Biochemist: A tyrosine on a β-strand stands out at this site on the DUF3107 domain-containing protein from Actinomycetota. The binder is an antibody Fv.

The target sequence is MIEVRIGISQAPKELAIEFGDSTTRDEILKIIEDAMEKSEGVIWLTDRKNTKIGIPVTKVAYVEVTSGTEERRVGFGAL

The starting design is VH: EVQLVQSGAEVKKPGESLKISCKGSGYKFTSYLISWVRQMPGKGLEWMGFINPRNSYTNYAPSFQGQVTISADKSISTAYLQWSSLKASDTAMYYCARIPVIRPYSYFQSWGQGTLVTVSS VL: DIQMTQSPSSLSASVGDRVTITCRASQSDSYYLAWYQQKPGKAPKLLIYAVSSLQSGVPSRFSGSGSGTDFTLTISSLQPEDFATYYCQQRLFGTSTFGQGTKVEIK

The two are predicted to dock like this:
């Protein structure tokens, strides 16, 4: 299971988004990287419950992408 | 070639203001957070906070909140660390370092050379 | 605020010795743990990232291990160029915290 945590400017908490098992880390990274290449725009993500979430790129402080509990404990990722 | 070039050493008196700089080159400046790290004489490394140069969002370590200002001018690829009123305890080496906005396994691979700030009467 | 405690604060060793430095995090979410080497007057240099991954160009005598809150940097056979101060660092969701450092000196 892939999780994304986004630090958003002027928001009190990180936005946490969980993805379904068919979604890969590389797919999510590409979506985020492509959106972040633009000076303005929105990162569109669809979570595991099929909810569409839009994050304006101008509001993004940082993005963390994990591949699950193992990665969090030992720093391994899906490469 | 990735480089972070910091402004030169400073000798100041207590109560004076100061703004030191960190200029990035050889990469897309707005794709990286810039962190500042203090090292007092004979002491360890202390993370002070970061700025996202794209939107000027800052996050400070608790002990540095309200003590310094971190800023950036993305049009000249430069981040700043600023004091309104220096204290003798601000005497230290100050490093800048970068980390990607997007990359969970990236670490401080690129550091500036350091700016020595000496505050004495 | 996350606390990182290194042990020992300093040690004396001879060339060829096996050296072990430990780092304890105050919280169990330390999977972004790194180790840095710093020589006097120089910026820190990354040695180990992601707990145990060796940074490019770093000699294989350096290794990292650990999990949970307890982490170790090992130098299997100390060399003259390894006399330096070593720092652990945790990066967690936009924040960073360094350990207080371990100075490795010539015996």
């Amino acid at each position: 299971m892939i999780e994304v945590r986004i630090g958003i400017s002027q928001a009190p908490k990180e936005l946490a988004i969980e993805f379904g098992d068919s979604t890969t880390r590389d797919e999510i990274l590409k979506i985020i990287e492509d959106a972040m290449e633009k000076s303005e725009g929105v990162i569109w993500l669809t979570d595991r419950k099929n909810t569409k979430i839009g994050i304006p790129v101008t509001k993004v402080a940082y993005v963390e992408v994990t591949s699950g509990t193992e990665e969090r404990r030992v720093g391994f990722g899906a490469l | 070639e990735v480089q972070l070039v910091q402004s030169g050493a400073e000798v100041k008196k207590p109560g004076e203001s100061l703004k030191i700089s960190c200029k990035g080159s050889g990469y897309k400046f707005t794709s990286y957070l810039i962190s500042w790290v203090r090292q007092m004489p004979g002491k360890g490394l202390e993370w002070m906070g970061f700025i996202n140069p794209r939107n000027s969002y800052t996050n400070y370590a608790p002990s540095f909140q309200g003590q310094v200002t971190i800023s950036a001018d993305k049009s000249i690829s430069t981040a700043y660390l600023q004091w309104s009123s220096l204290k003798a305890s601000d005497t230290a080496m100050y490093y800048c370092a970068r980390i990607p906005v997007i990359r969970p396994y990236s670490y401080f691979q690129s550091w500036g050379q350091g700016t020595l700030v000496t505050v004495s009467s | 605020d996350i606390q990182m405690t290194q042990s020992p604060s300093s040690l004396s060793a001879s060339v060829g010795d096996r050296v072990t430095i430990t780092c304890r995090a105050s919280q169990s979410d330390s999977y972004y743990l790194a180790w840095y080497q710093q020589k006097p007057g120089k910026a820190p240099k990354l040695l180990i990232y992601a707990v145990s991954s060796l940074q490019s160009g770093v000699p294989s005598r350096f290794s990292g291990s650990g999990s949970g809150t307890d982490f170790t940097l090992t130098i299997s056979s100390l060399q003259p160029e390894d006399f330096a101060t070593y720092y652990c660092q945790q990066r967690l969701f936009g924040t960073s915290t360094f350990g207080q450092g371990t100075k490795v000196e010539i015996k």

How do they meet?

Structural biologist: Every structure and binding effect here is computed, not measured. Numbering runs sequentially along each chain; H: and L: mark heavy and light chains, and target residues have no prefix. That tyrosine, Y62, lies against H:F50. CDR-H3 pairs with its strand and reaches a neighboring helix, CDR-H2 hydrogen-bonds to the target backbone, and the light chain engages E64.

Biochemist: What does H:V101F, in CDR-H3, do?

Structural biologist: It is predicted to diminish binding. Like valine, phenylalanine touches Y62 and bonds backbone to backbone with V63. It adds M36, but the pose moves and H:N52 loses its packing on A61, suggesting crowding.

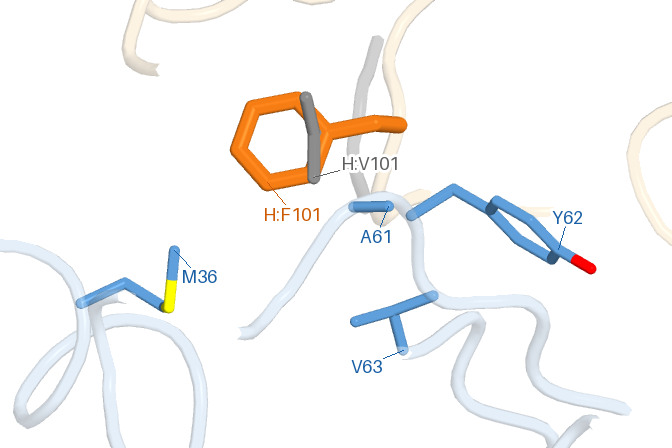
H:V101F near target M36, Y62 and V63, with the old side chain gray, the new orange and target residues blue. In every panel, a dashed line is a polar contact in that particular model; the text goes by what most predictions agree on, which may be fewer bonds.

Biochemist: And H:N52L, in CDR-H2?

Structural biologist: It ranks far lower, and no reliable pose emerges. Asparagine hydrogen-bonds to the backbone of V60 and A61, which leucine's side chain cannot do.

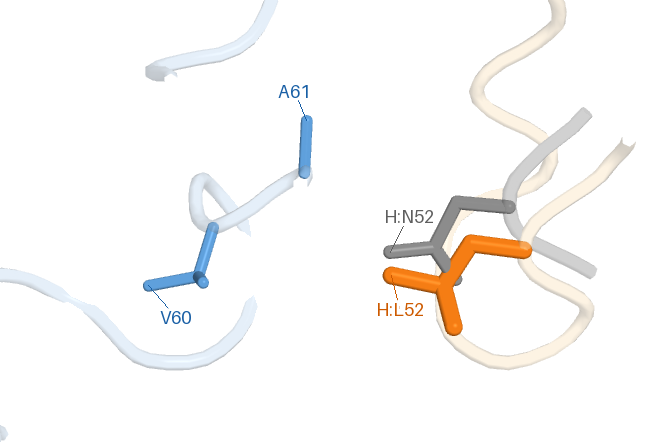
H:N52L beside target V60 and A61.

Biochemist: How about H:I102L, in CDR-H3?

Structural biologist: It is expected to reduce affinity. Leucine keeps isoleucine's contacts with I32, E33 and V63 but loses M36. Branching close to the backbone may suit this strand-pairing loop better.

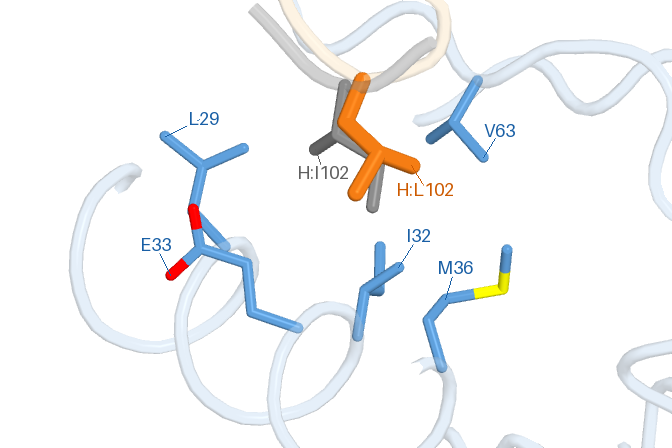
H:I102L among target I32, E33, M36 and V63.

Biochemist: What if H:L33E, H:I102S, H:R103E and L:S30G come together?

Structural biologist: They are predicted to be strongly deleterious, leaving the pose uncertain. Serine removes the hydrophobic side chain lying against I32 and V63, and the glutamates add negative charge near an acidic strand. No single mutation can be blamed.

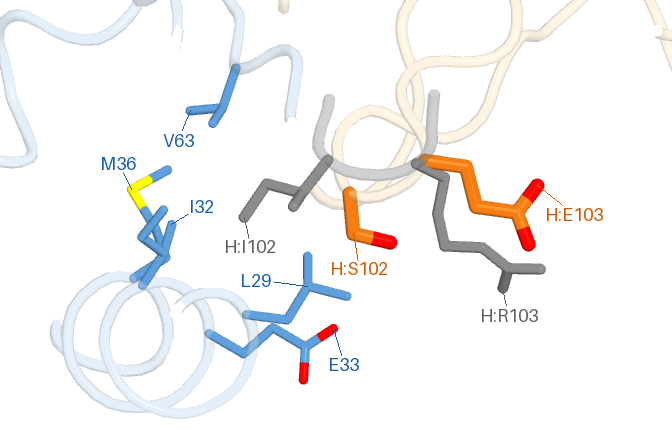
H:I102S and H:R103E laid onto the earlier pose, near target I32, M36 and V63.

Biochemist: What about L:G94M, in CDR-L3?

Structural biologist: It is predicted to be neutral, so glycine stays. Glycine only grazes Y62 and E64, whereas methionine rests on G7, I8 and Y62. The pose shifts and contacts with M36 and R5 disappear, perhaps cancelling the gain.

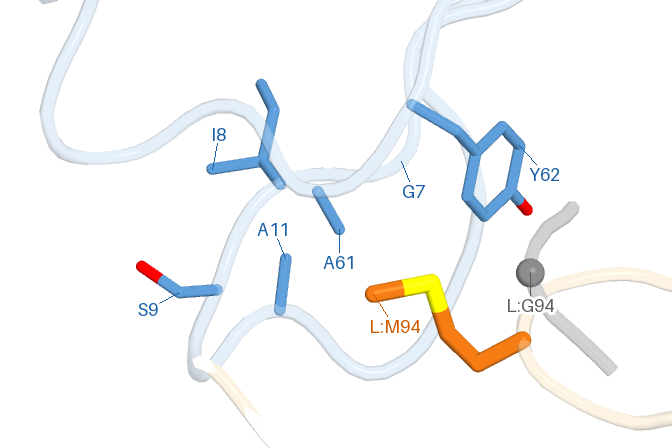
L:G94M near target G7, I8 and Y62, with the old binder laid onto the new pose.

Biochemist: And H:V101L with L:A50Y?

Structural biologist: The pair ranks lower. Leucine retains valine's contacts with Y62 and V63, and the CDR-L2 tyrosine merely brushes R25. The contacts don't explain the drop.

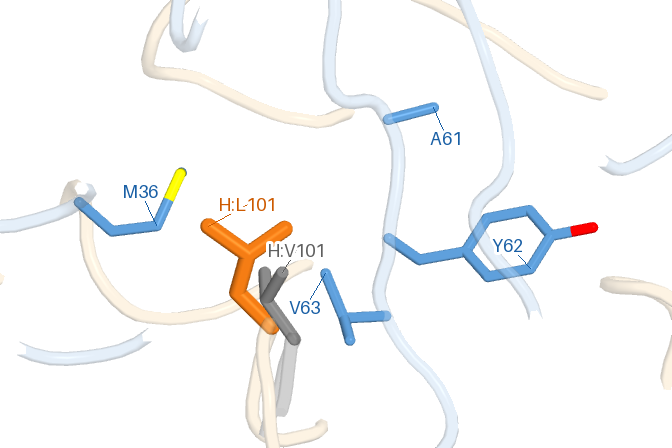
H:V101L beside target Y62 and V63.

Biochemist: How do H:N52D and L:F93S fare?

Structural biologist: They are expected to reduce affinity sharply, with no dependable pose. Aspartate cannot donate hydrogen bonds as asparagine does, and serine removes a CDR-L3 ring lying against R5, E14 and E64. Either could be responsible.

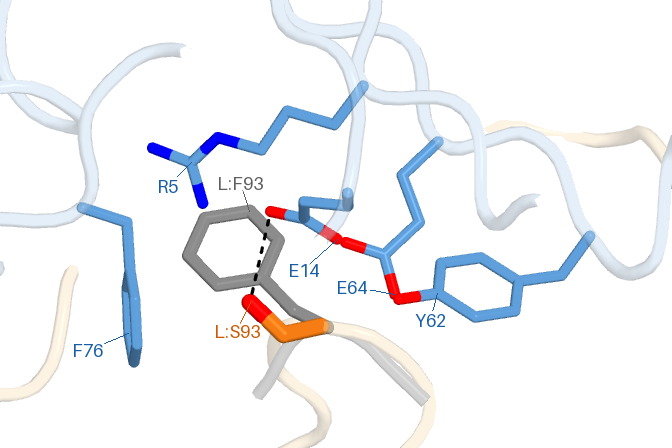
L:F93S near target R5, E14 and E64.

Biochemist: And H:N52I alone?

Structural biologist: It is predicted to diminish binding greatly, again without a credible pose. Isoleucine, like leucine, has no amide to offer V60 and A61, so those hydrogen bonds probably anchor CDR-H2.

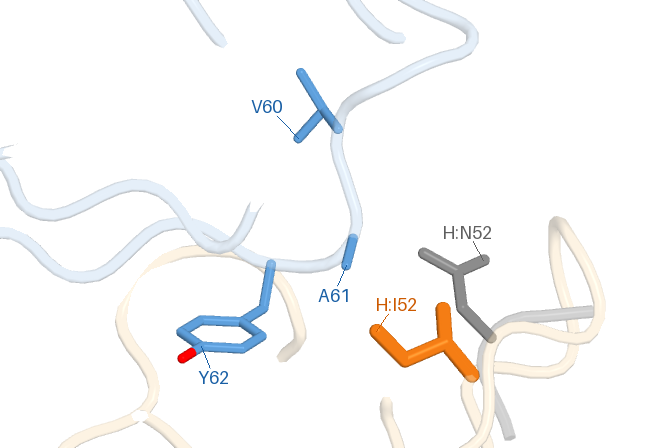
H:N52I beside target V60, A61 and Y62.

Biochemist: What happens with H:N55L, in the same loop?

Structural biologist: It ranks about level and is not kept. Hydrogen bonds to the T58 and V60 backbone give way to packing on A61, and H:R54 switches backbone partners as the pose adjusts. This asparagine appears replaceable.

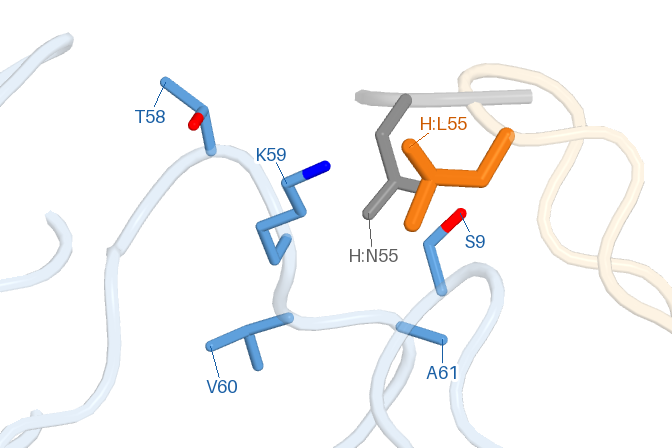
H:N55L near target T58, V60 and A61.

Biochemist: What about H:P104V, in CDR-H3?

Structural biologist: It is expected to enhance affinity and becomes the best design so far. Proline touches V65; valine also reaches R25 and L29 on the helix, while H:R103 gains a salt bridge to E64. Valine plausibly fills the space better and favors an extended backbone.

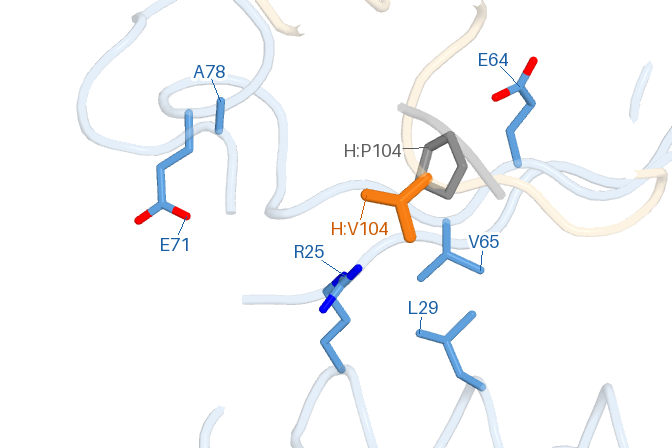
H:P104V among target R25, L29 and V65.

Biochemist: On that background, what do H:I102V and L:Y32N do?

Structural biologist: They are predicted to boost binding, and both carry forward. In a shifted pose, valine keeps I32 and V63 but releases E33 and M36. The CDR-L1 asparagine, like the tyrosine at this stage, just skims E64. The contacts explain neither the gain nor which mutation supplies it.

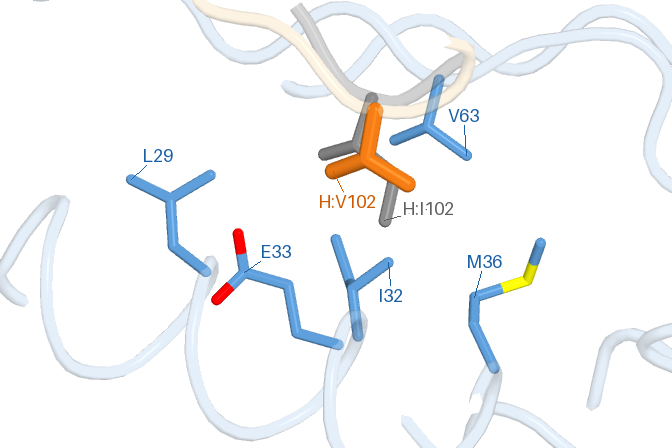
H:I102V among target I32, E33, M36 and V63.

Biochemist: And H:R103S with L:S53T?

Structural biologist: The predicted effect is neutral, and neither is kept. Serine gives up arginine's Y62 packing and E64 salt bridge but preserves backbone bonds to V63 and V65, which may matter more. Position L:53 makes no consistent contact either way.

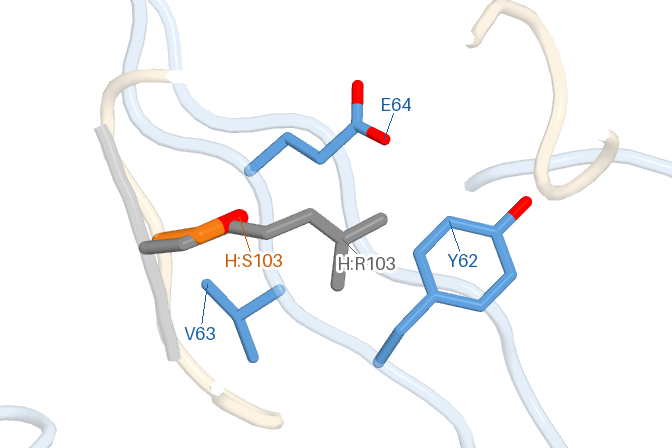
H:R103S beside target Y62, V63 and E64.

Biochemist: What about H:R103K with H:S106R?

Structural biologist: Together they are predicted to be deleterious. Lysine keeps the backbone pairing but loses the E64 salt bridge, which H:R106 takes over in place of serine's hydrogen bond. Two long, positive side chains may crowd that glutamate.

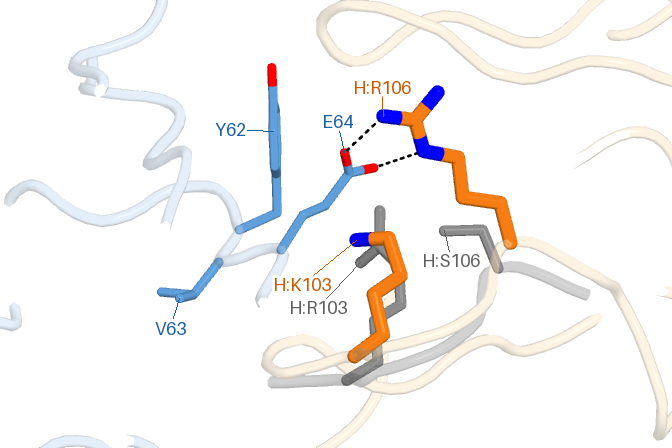
H:R103K and H:S106R near target V63 and E64.

Biochemist: How do H:Y57W, H:V101F, L:Q27N and L:S30R fare?

Structural biologist: This set ranks much lower. Tryptophan adds Y62 to tyrosine's contacts with S9 and A61, and H:F101 presses on M36 and Y62. L:N27 loses F76, while L:R30 hardly reaches the target. H:V101F ranks lower by itself, so it may contribute.

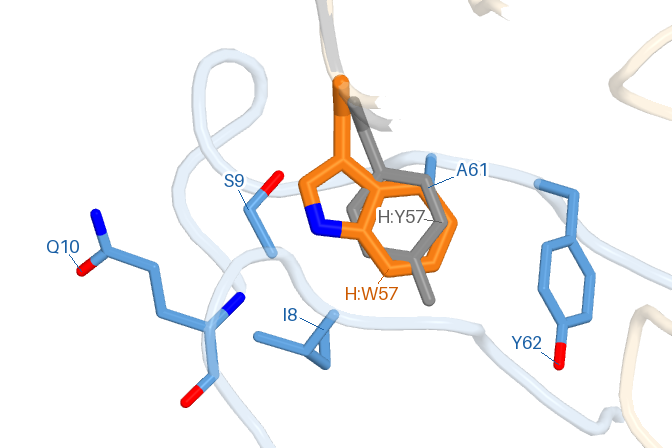
H:Y57W near target S9, A61 and Y62.

Biochemist: And H:N55R with H:V104L?

Structural biologist: They are expected to reduce affinity considerably. Arginine trades backbone hydrogen bonds for packing on T58, and leucine extends from R25 to V65 and T66. The pose moves, breaking the H:N52 bond to V60 and the H:R103 salt bridge, so added bulk may be the trouble.

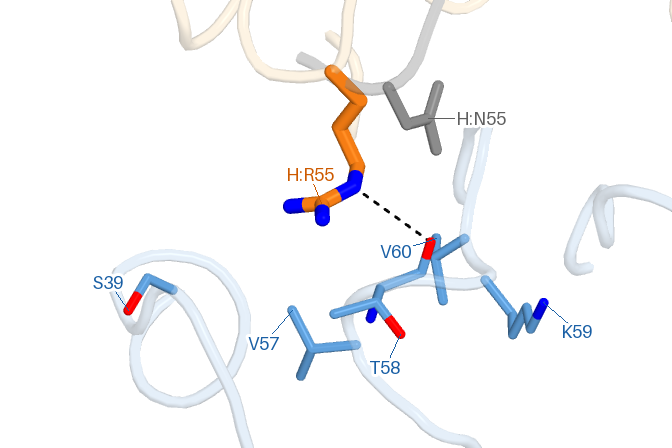
H:N55R near target T58 and V60.

Biochemist: What about H:Y57R, L:S30H, L:L92I and L:F93Y?

Structural biologist: They rank much the same and are dropped. Arginine keeps S9 and A61, adding K59 and a bond to the T58 backbone. Positions L:92 and L:93 lose V74, the tyrosine meets E14, and histidine grazes E71. Gains and losses may balance.

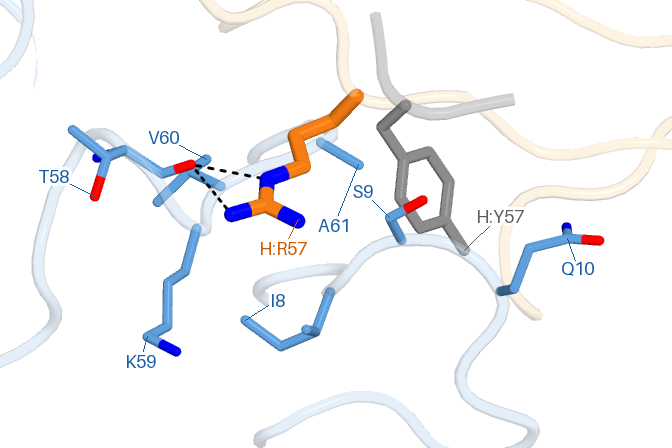
H:Y57R near target S9, T58, K59 and A61.

Biochemist: And H:N55I, H:R103S, L:S30Q and L:F93Y?

Structural biologist: The combination is predicted to be beneficial and becomes the best design so far. Isoleucine swaps backbone hydrogen bonds for packing on T58 and A61, and H:R54 bonds to the V57 backbone in the shifted pose. Serine loses the salt bridge but keeps the strand pairing and adds a hydrogen bond to the V63 backbone. Both light-chain replacements touch only lightly. The credit cannot be divided.

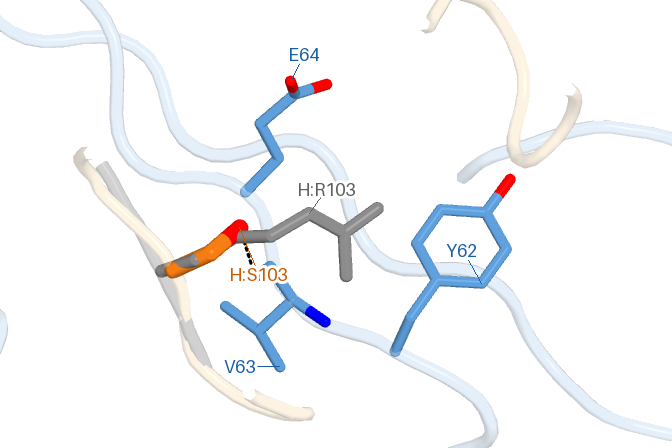
H:R103S beside target Y62, V63 and E64.

Biochemist: What does H:S103T do from there?

Structural biologist: Predicted binding is essentially unchanged, so serine stays. Threonine maintains the pairing with V63 and V65 without serine's extra hydrogen bond, which therefore seems dispensable.

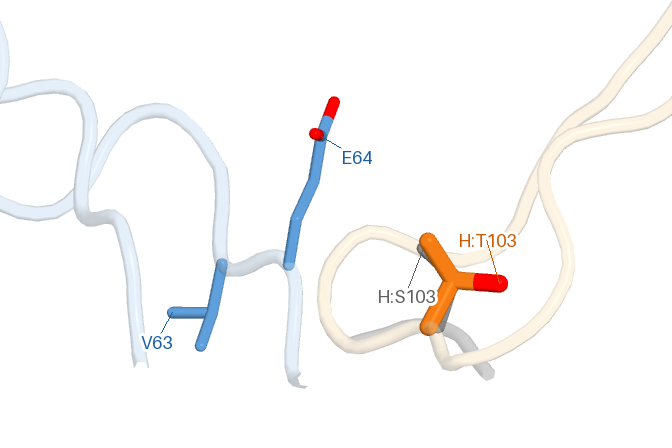
H:S103T beside target V63 and E64.

Biochemist: Which design comes out best overall?

Structural biologist: The one carrying H:N55I, H:I102V, H:R103S, H:P104V, L:S30Q, L:Y32N and L:F93Y. It ranks far higher than the start, with a confidently predicted interface.

Its sequence is VH: EVQLVQSGAEVKKPGESLKISCKGSGYKFTSYLISWVRQMPGKGLEWMGFINPRISYTNYAPSFQGQVTISADKSISTAYLQWSSLKASDTAMYYCARIPVVSVYSYFQSWGQGTLVTVSS VL: DIQMTQSPSSLSASVGDRVTITCRASQSDQYNLAWYQQKPGKAPKLLIYAVSSLQSGVPSRFSGSGSGTDFTLTISSLQPEDFATYYCQQRLYGTSTFGQGTKVEIK

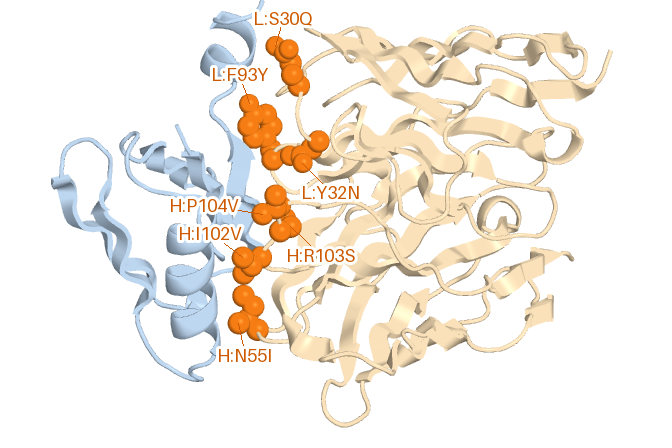
The final complex, target pale blue and binder pale orange, with side chains that differ from the start as orange spheres.

Biochemist: So what does this target want from a binder?

Structural biologist: The predictions favor a CDR-H3 backbone paired with V63 and V65, carrying compact, β-branched side chains: H:V101, H:V102 against I32 and V63, and H:V104 against R25 and L29. Position H:103 tolerates serine or threonine, with no salt bridge needed. In CDR-H2 they favor the H:N52 amide at the V60 and A61 backbone, while H:55 can be hydrophobic.

Around that core, the best model has aromatic H:F50 on Y62 and H:Y57 on S9 and A61, small polar H:S106 and L:N32 bonding to E64, and H:K28 and L:D29 forming salt bridges with E37 and R5. The predictions argue against replacing H:N52, enlarging H:V101 or putting leucine at H:102. Less certainly, since those mutations come in groups, they discourage a polar H:102, a bulkier H:104 and crowding E64 with long positive side chains.